Scientist: The target is HicA, the toxin of an actinomycete toxin-antitoxin pair, and the binder is an antibody Fv. Residues are numbered straight along each chain.
Target: MVERPRHPKKDIERFMQSAEARGWRFVKGKKHYKGLCPCGMHLHMVHLTPSSRRYLANLAHRCSRLDCW
Starting VH and VL: VH: EVQLVESGGGLVQPGGSLRLSCVASGLTSDDDDMSWVRQAPGKGLEWVSAIFEDFGVTYYSDSVKGRFTISRDSSMNTLYLQMDSLRVEDTAVYFCARLEIFENPDTGDLSLQLAYWGQGTLVTVSS VL: QSVVTQPPSVSAAPGQKVTISCSGGSFVSPKSLFSWYQQLPGTAPKLLIYDDNQRPSGIPDRFSGSKSGTSATLDITGLQTGDEADYYCGTRNKRTNQRVFGGGTKLTVL

In silico complex, binder last:
């Protein structure tokens, strides 16, 4: 059932769950999650403790540019 | 220096099986993202399979799905391709390749690129 | 139908410029990123360009890439006899979600 630890920020966890529904996979590291796209060609890092108020919006925007999003 | 050395190629009849090995060595990280790419004689490149061991996933091209199995022995730093139910159209030089993370300096985006390649091992499927 | 199409061959004299095209079909997204590989005779491919126009470390700037819509171009300037090779573009097939290569372009230098 539980495949990965939840992200400590609820809104980021919700975004990661939506990415998983698109076929992304995440593996937790020390400072961030490493996310692999379903096509195997793209990666994103999701920080565990982001320092920017715009972090989630910026992450979502960068993901939306990917052709496999 | 990263070196990838394939072995296990040879002549096999249609319907037969063969297992390819790729031993990785060199100065680079313990990156476990690997791929097989093949090239039929006088033809172009065709992606075959990839393994992303940290993520627990494997990918296969439609042409080999159900017949080929990619696996990795992390303790021996060796990649395998088990090829079953071989067909004449599987005849090719099989390259082992390592996927590396590249950053785009203009966007900051990350991608996985086939950065290191072995010299290949020839598989000939013929009666 | 091929996902991407390359001319089978191109030729030019040393010192000249050559352009190799990679034309995307209906299975190439406008968002797709292209890579280019050089395969010298009897050797494995080598990554030349990633993300349409980015050069890995060690690739001289006389190799350059660009993209327009769903088609990519590799430009090689100051041609040298050592550039004689097969050149492959690579991208994503949006139907299968898999990495694909073009059929290759053989560059002959004189």
């Amino acid at each position: 059932m539980v495949e990965r630890p939840r992200h400590p920020k609820k809104d980021i966890e919700r975004f990661m769950q939506s990415a998983e529904a698109r076929g992304w996979r995440f593996v937790k590291g020390k400072k961030h999650y490493k996310g692999l796209c379903p096509c195997g060609m793209h990666l994103h890092m999701v920080h565990l403790t982001p320092s920017s108020r715009r972090y989630l919006a910026n992450l979502a925007h960068r993901c939306s540019r990917l052709d496999c999003w | 220096e990263v070196q990838l050395v394939e072995s296990g190629g040879g002549l096999v009849q249609p319907g037969g099986s063969l297992r390819l090995s790729c031993v990785a060595s060199g100065l680079t990280s313990d990156d476990d993202d690997m791929s097989w790419v093949r090239q039929a004689p006088g033809k172009g490149l065709e992606w075959v399979s990839a393994i992303f061991e940290d993520f627990g996933v494997t990918y296969y091209s439609d042409s080999v799905k159900g017949r080929f199995t990619i696996s990795r022995d992390s303790s021996m730093n060796t990649l395998y391709l088990q090829m079953d139910s071989l067909r004449v159209e599987d005849t090719a030089v099989y390259f082992c390749a390592r996927l590396e993370i590249f950053e785009n300096p203009d966007t900051g985006d990350l991608s996985l690129q086939l950065a290191y390649w072995g010299q290949g091992t020839l598989v000939t499927v013929s009666s | 139908q091929s996902v991407v199409t390359q001319p089978p061959s191109v030729s030019a004299a040393p010192g000249q410029k050559v352009t190799i095209s990679c034309s995307g079909g209906s299975f190439v997204s406008p968002k797709s990123l292209f890579s280019w590989y050089q395969q010298l005779p009897g050797t494995a491919p080598k990554l030349l360009i990633y993300d349409d126009n980015q050069r890995p470390s060690g690739i001289p700037d006389r190799f350059s890439g660009s993209k327009s819509g769903t088609s990519a171009t590799l430009d090689i300037t100051g041609l040298q006899t050592g550039d004689e090779a097969d050149y492959y573009c690579g991208t994503r097939n949006k139907r299968t979600n898999q990495r694909v290569f073009g059929g290759g372009t053989k560059l002959t230098v004189l």
What does the site look like?

Colleague: It mixes greasy and charged patches. Target Val27, Leu36, Met41, Leu43 and Met45 offer nonpolar surface, while Arg25, Lys34, Arg62 and Arg65 bring positive charge and Asp67 a negative one. VH lies mostly over the strands and the arginines, VL around Asp67 and the cysteine-containing loop. Nothing here comes from the bench: structures and binding effects alike are a model's predictions.

Scientist: Would you be able to tell me whether VL serine 32 to arginine with VL glutamine 98 to valine damages the interface between this binder and the target?

Colleague: Yes, binding is predicted to suffer badly, so the starting design stays the best so far. VL Ser32 hydrogen-bonds to target Asp67, and VL Gln98 only grazes Met41. The model can't place either replacement reliably. Arginine's charge should suit Asp67, so its bulk may be the problem, but the two mutations came together.

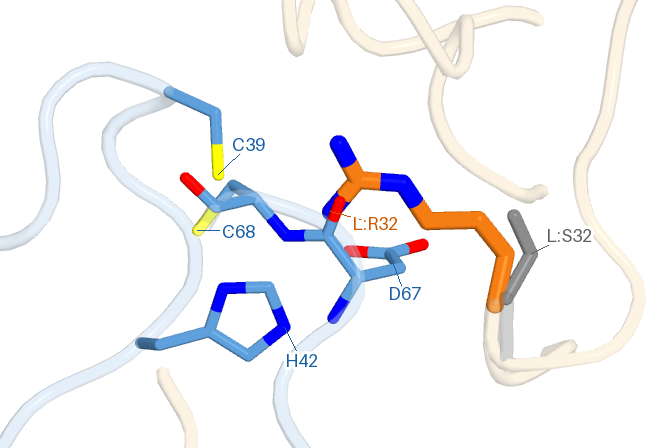
VL serine 32 to arginine, laid onto the earlier design's pose, near target Cys39, His42, Asp67 and Cys68; old side chain gray, new one orange, target residues blue. Only one of the repeated predictions is pictured each time, with dashes for its possible hydrogen bonds; only those that persist from model to model count as bonds in the text.

Scientist: Do VH aspartate 54 to glutamate and VH glycine 56 to arginine improve complementarity at the interface with the target?

Colleague: Yes, predicted binding improves, and this mutant becomes the best design so far. VH Glu54 keeps the salt bridge to target Lys34 and also rests against Val27, perhaps because its side chain is longer. VH Arg56 makes only slight contact with Val2, where glycine had no steady contact. Neither mutation can be credited alone.

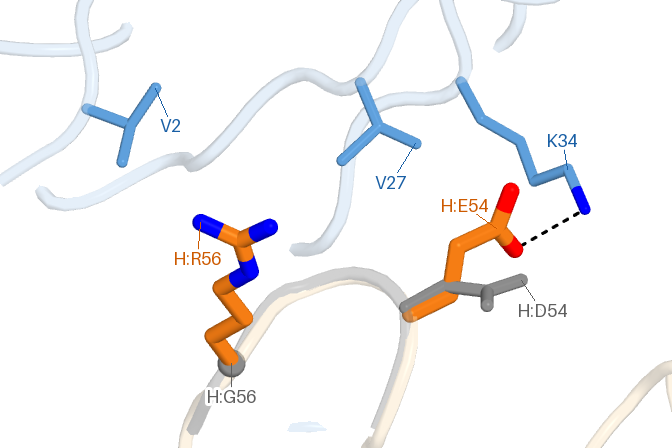
VH aspartate 54 to glutamate and VH glycine 56 to arginine, with target Val2, Val27 and Lys34.

Scientist: Is binding gained or reduced with VL arginine 92 to isoleucine plus VL arginine 99 to proline?

Colleague: Reduced, by a large predicted margin; the best design so far is kept. VL Arg92 has a salt bridge and a backbone hydrogen bond to target Asp67, and packs against Cys39, Met41 and Cys68. Isoleucine holds none of this steadily, plausibly because it has no charge to offer Asp67. VL Pro99 still touches Met41, but the whole pose shifts.

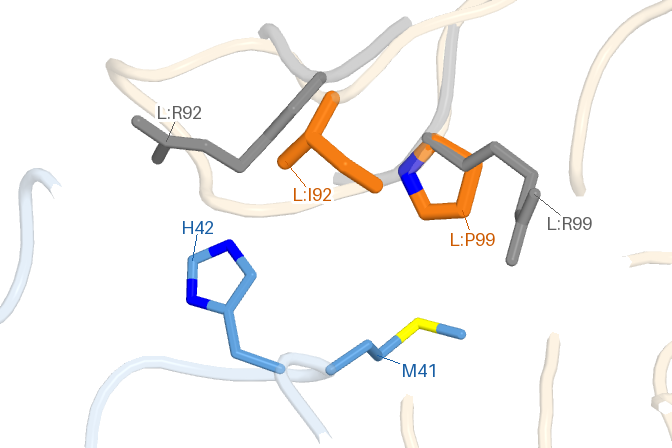
VL arginine 92 to isoleucine and VL arginine 99 to proline, with the old binder laid onto the new pose, near target Met41 and His42.

Scientist: For my report I need a short answer: what is the expected effect of VH phenylalanine 55 to histidine, VH aspartate 109 to glutamate and VL serine 32 to arginine?

Colleague: Expected to diminish binding severely, so nothing is carried forward. VH Phe55 packs over target Arg25, Val27, Lys34, Gly35, Leu36 and Leu43; VH Asp109 pairs with Arg65; VL Ser32 bonds to Asp67. None of the replacements gets a trustworthy placement. Histidine is more polar than phenylalanine, which may suit that nonpolar patch less, but the blame can't be divided.

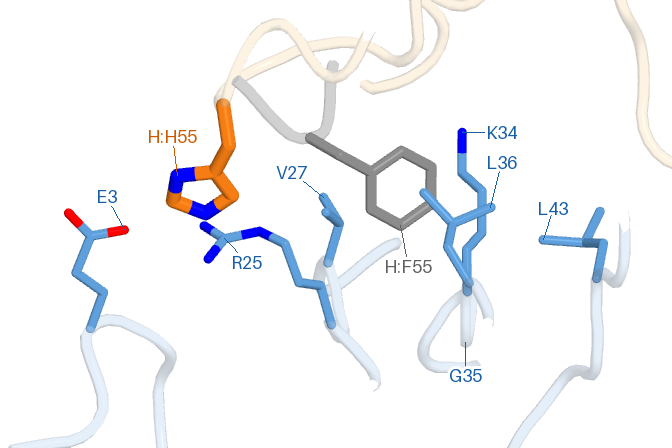
VH phenylalanine 55 to histidine, with target Glu3, Arg25, Val27, Lys34, Gly35, Leu36 and Leu43.

Scientist: Does the mutant with VH tyrosine 59 to serine and VH leucine 110 to glutamine gain or lose affinity compared with the best design so far?

Colleague: It loses affinity, by prediction, and is dropped. VH Tyr59 hydrogen-bonds to the backbone of target Cys37 and Pro38 and packs on Pro38 and Gly40; the much smaller serine makes no steady contact. VH Gln110 keeps its backbone pairing with Leu43 but loses leucine's packing on Leu43 and Met45, perhaps because it is more polar.

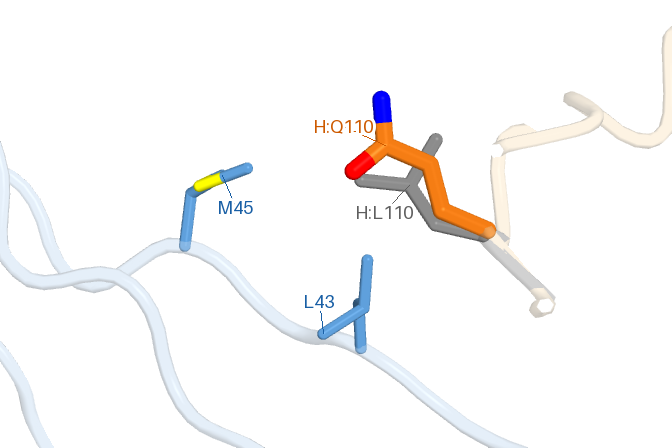
VH leucine 110 to glutamine, with target Leu43 and Met45.

Scientist: Would the mutant with VH tyrosine 59 to threonine and VL arginine 99 to tyrosine bind the target weaker than the best design so far, or stronger?

Colleague: Much weaker, the model predicts, and the best design stands. Threonine, like serine, is probably too small to recover the tyrosine's contacts with target Cys37, Pro38 and Gly40. VL Tyr99 still packs on Met41, yet VL Arg92 loses its own contact there and VL Asn97 its packing on Cys39.

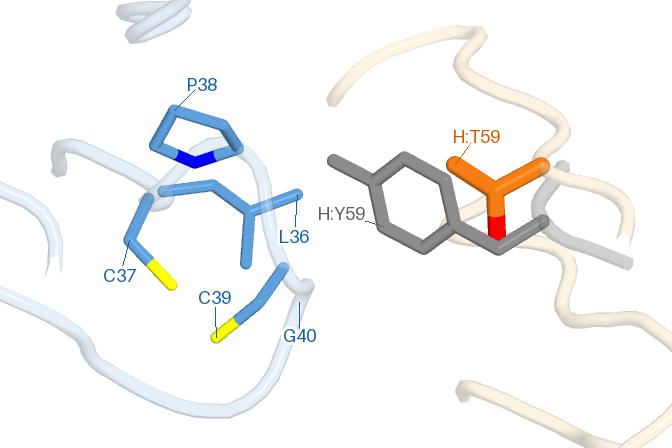
VH tyrosine 59 to threonine, with target Leu36, Cys37, Pro38, Cys39 and Gly40.

Scientist: Do VH arginine 56 to lysine and VL serine 29 to proline damage the interface?

Colleague: Yes, binding likely suffers in the model's view, and neither mutation is kept. VH Arg56 had little to lose, only a light touch on target Val2. VL Ser29 gives up a hydrogen bond to Asp67, and proline, whose side chain is nonpolar, merely packs there. VH Gly108 regains a backbone hydrogen bond to Arg62, evidently without making up the difference.

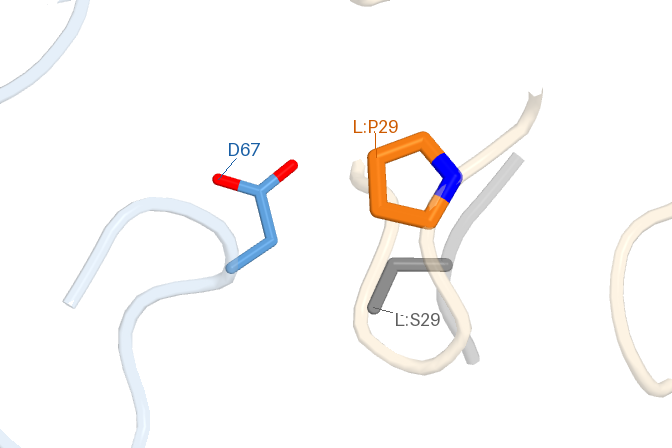
VL serine 29 to proline, with target Asp67.

Scientist: Do VL serine 29 to arginine and VL serine 32 to proline improve complementarity?

Colleague: No, predicted binding worsens greatly, and the best design is unchanged. VL Arg29 does bond to the backbone of target Asp67 and packs on it, but VL Pro32 loses serine's hydrogen bond to that residue. Next door, VL Lys31 lets go of Asp67 and of the Ser64 backbone. The new contact from VL Leu33 to His42 doesn't appear to compensate.

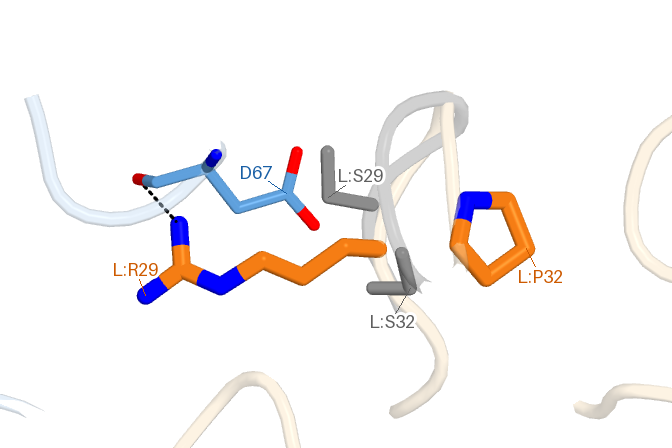
VL serine 29 to arginine and VL serine 32 to proline, with target Asp67.

Scientist: Is binding gained or reduced with VH threonine 107 to tryptophan and VL asparagine 97 to leucine?

Colleague: Reduced, according to the predictions, so neither goes forward. VH Trp107 packs on target Arg65, where threonine made only faint contact. VL Leu97, though, hardly meets Cys39, which asparagine packed against. VL Ser29 also loses its bond to Asp67, and VL Arg92 its contact with Cys68. The added bulk on VH seems not to offset losses on VL.

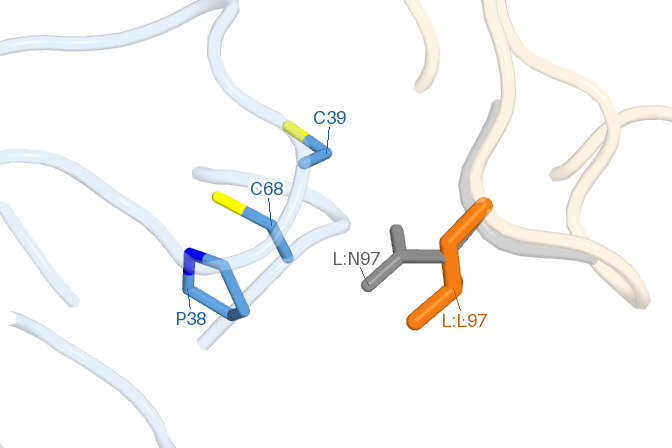
VL asparagine 97 to leucine, with target Pro38, Cys39 and Cys68.

Scientist: In brief, what is the expected effect of VH glutamate 54 to tyrosine, VH isoleucine 101 to phenylalanine and VL arginine 99 to leucine?

Colleague: Expected to diminish binding strongly; the best design so far remains. Tyrosine lacks the negative charge that VH Glu54 sets against target Lys34, which is a likely part of the cost. VH Ile101 had packed on Leu43 and VL Arg99 on Met41. All three new side chains are placed too uncertainly to say more.

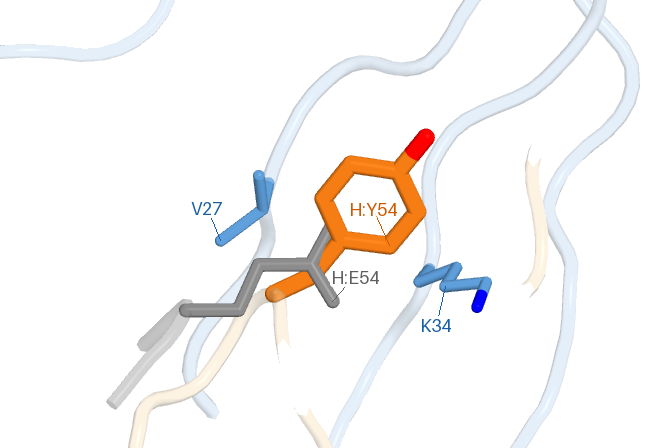
VH glutamate 54 to tyrosine, with target Val27 and Lys34.

Scientist: Does the mutant with VH glutamate 54 to aspartate, VH phenylalanine 55 to glycine and VH isoleucine 101 to tryptophan gain or lose affinity?

Colleague: It loses a great deal of predicted affinity and is set aside. Glycine has no side chain to replace VH Phe55's broad packing on the target from Arg25 to Leu43, probably a serious loss. Aspartate keeps the charge at position 54. The model gives no dependable placement for any of the three, so their shares stay unknown.

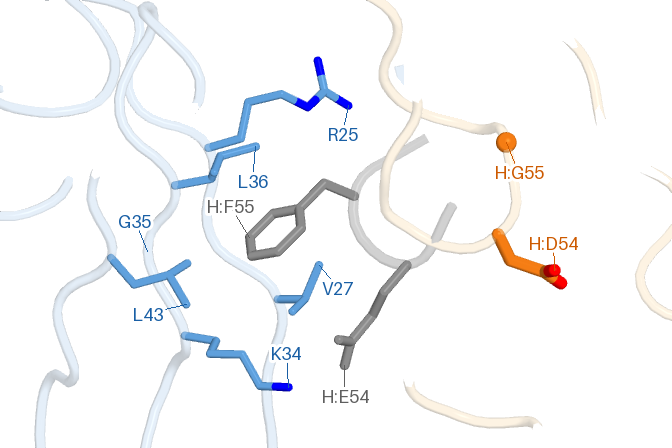
VH phenylalanine 55 to glycine and VH glutamate 54 to aspartate, laid onto the earlier design's pose, with target Arg25, Val27, Lys34, Gly35, Leu36 and Leu43.

Scientist: Would the mutant with VH arginine 56 to glutamate and VL asparagine 97 to tryptophan bind weaker or stronger?

Colleague: Far weaker, by prediction, so the best design holds its place. That isn't obvious from the contacts: VL Trp97 packs on target Pro38 as well as Cys39. VL Ser29 loses its hydrogen bond to Asp67, and VH Glu56 has no steady contact, but these changes don't fully explain so large a drop.

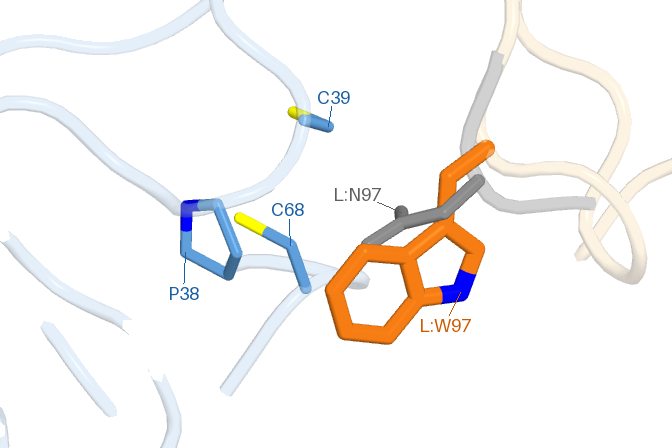
VL asparagine 97 to tryptophan, with target Pro38, Cys39 and Cys68.

Scientist: Do VH aspartate 31 to asparagine, VH aspartate 33 to proline and VH leucine 112 to phenylalanine damage the interface?

Colleague: No, they likely benefit binding, the model says, and this mutant becomes the best design so far. VH Phe112 keeps the backbone pairing with target Met41 and packs on Leu36 and Leu43; leucine packed on Met41 and Leu43. A larger aromatic ring may suit this nonpolar patch. Positions 31 and 33 touch nothing steadily before or after, so their part is unclear.

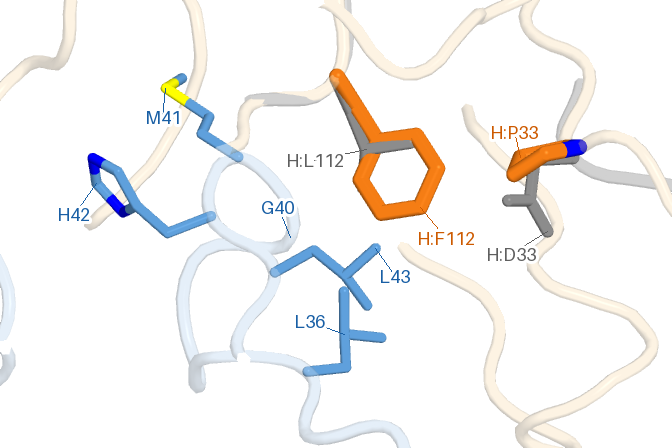
VH leucine 112 to phenylalanine and VH aspartate 33 to proline, with target Leu36, Gly40, Met41, His42 and Leu43.

Scientist: Do VH threonine 107 to leucine and VH glycine 108 to alanine improve complementarity?

Colleague: No, predicted binding worsens, and the best design so far is retained. VH Leu107 gains a backbone hydrogen bond to target Arg65, while VH Ala108 loses glycine's backbone bond to Arg62. VH Asp109 also picks up a hydrogen bond to His44. With gains and losses this mixed, the contacts don't account for the result.

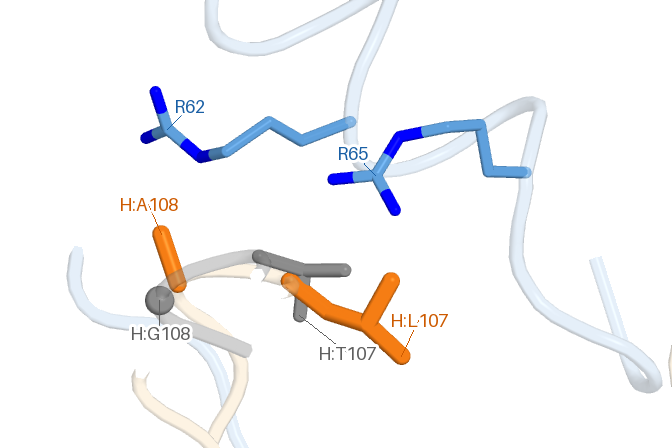
VH threonine 107 to leucine and VH glycine 108 to alanine, with target Arg62 and Arg65.

Scientist: Is binding gained or reduced with VH tyrosine 59 to leucine and VH leucine 110 to serine?

Colleague: Neither; the prediction is about the same, and the mutations aren't adopted. VH Leu59 only brushes target Pro38, Cys39 and Gly40, which tyrosine packed on. VH Ser110 keeps its backbone pairing and packing with Leu43 but loses Met45. VH Val57 newly packs on Leu36, which may offset some of that.

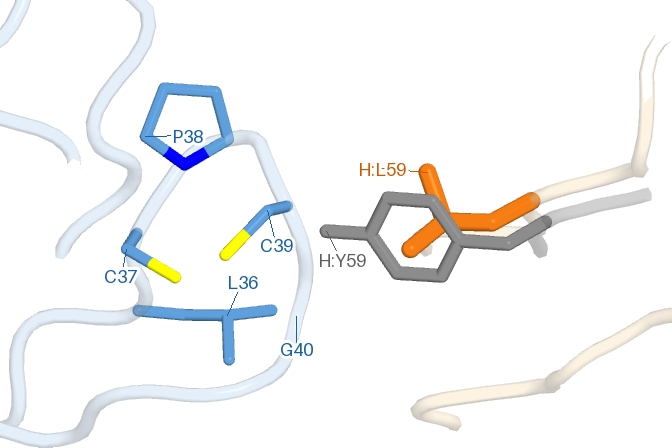
VH tyrosine 59 to leucine, with target Leu36, Cys37, Pro38, Cys39 and Gly40.

Scientist: And the expected effect of VH threonine 107 to proline with VL arginine 92 to asparagine?

Colleague: Expected to diminish binding, so the best design is again unchanged. VH Pro107 packs on target Arg65, but VL Asn92 keeps only the contact with Met41. Asparagine is uncharged, so the salt bridge to Asp67 goes, a likely reason for the decline.

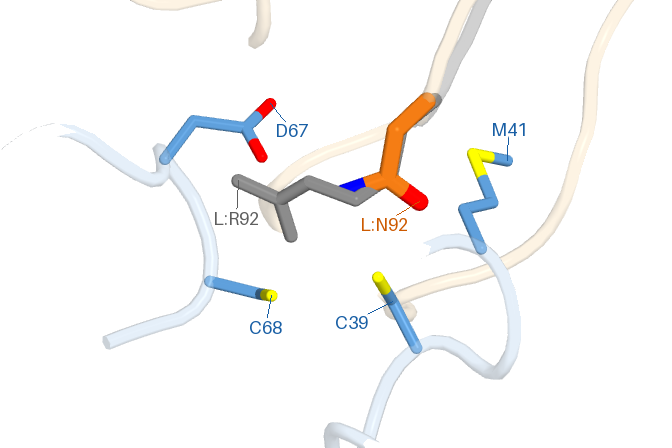
VL arginine 92 to asparagine, with target Cys39, Met41, Asp67 and Cys68.

Scientist: Which design comes out on top, then?

Colleague: The mutant with VH Asn31, Pro33 and Phe112, which also carries VH Glu54 and Arg56 from earlier. It is predicted to bind far better than the start, though confidence in its modelled interface is only moderate.
Final VH and VL: VH: EVQLVESGGGLVQPGGSLRLSCVASGLTSDNDPMSWVRQAPGKGLEWVSAIFEEFRVTYYSDSVKGRFTISRDSSMNTLYLQMDSLRVEDTAVYFCARLEIFENPDTGDLSFQLAYWGQGTLVTVSS VL: QSVVTQPPSVSAAPGQKVTISCSGGSFVSPKSLFSWYQQLPGTAPKLLIYDDNQRPSGIPDRFSGSKSGTSATLDITGLQTGDEADYYCGTRNKRTNQRVFGGGTKLTVL

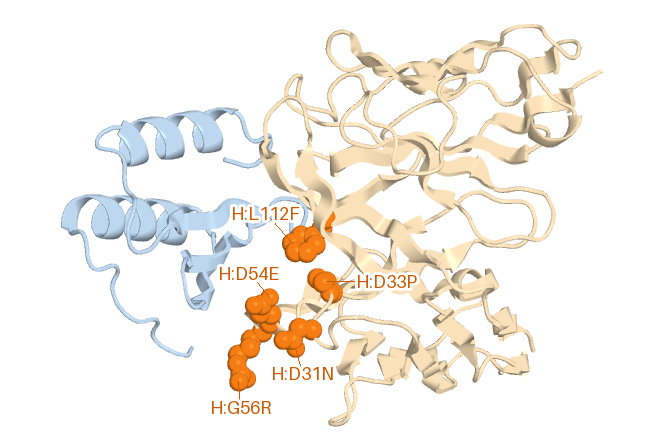
The whole final complex, target pale blue and binder pale orange, with the side chains that differ from the start as orange spheres.

Scientist: So what does this target want from a binder?

Colleague: The predictions favor an acid at VH 54 facing target Lys34, with glutamate in the best design, and phenylalanine at VH 55 and VH 112 over the nonpolar strands. VH Asp109 pairs with the target's arginines, and its one replacement, glutamate, was tested only in company.

On VL, they favor arginine at 92 to answer Asp67; both uncharged substitutes come with losses. Serines at 29 and 32 also look worth keeping, since every mutant with arginine or proline there does worse, though never in isolation. The same caution covers VL Asn97 and Arg99, and VH Ile101.

VH 59 and 110 are less strict. Serine or threonine at 59 accompanies losses, yet leucine there, paired with serine at 110, roughly breaks even.

What to avoid, on these predictions, is stripping the charge facing Lys34 or Asp67, shrinking or polarizing VH Phe55, and assuming that extra bulk helps: VH Trp107 and VL Trp97 both add packing in mutants that still lose.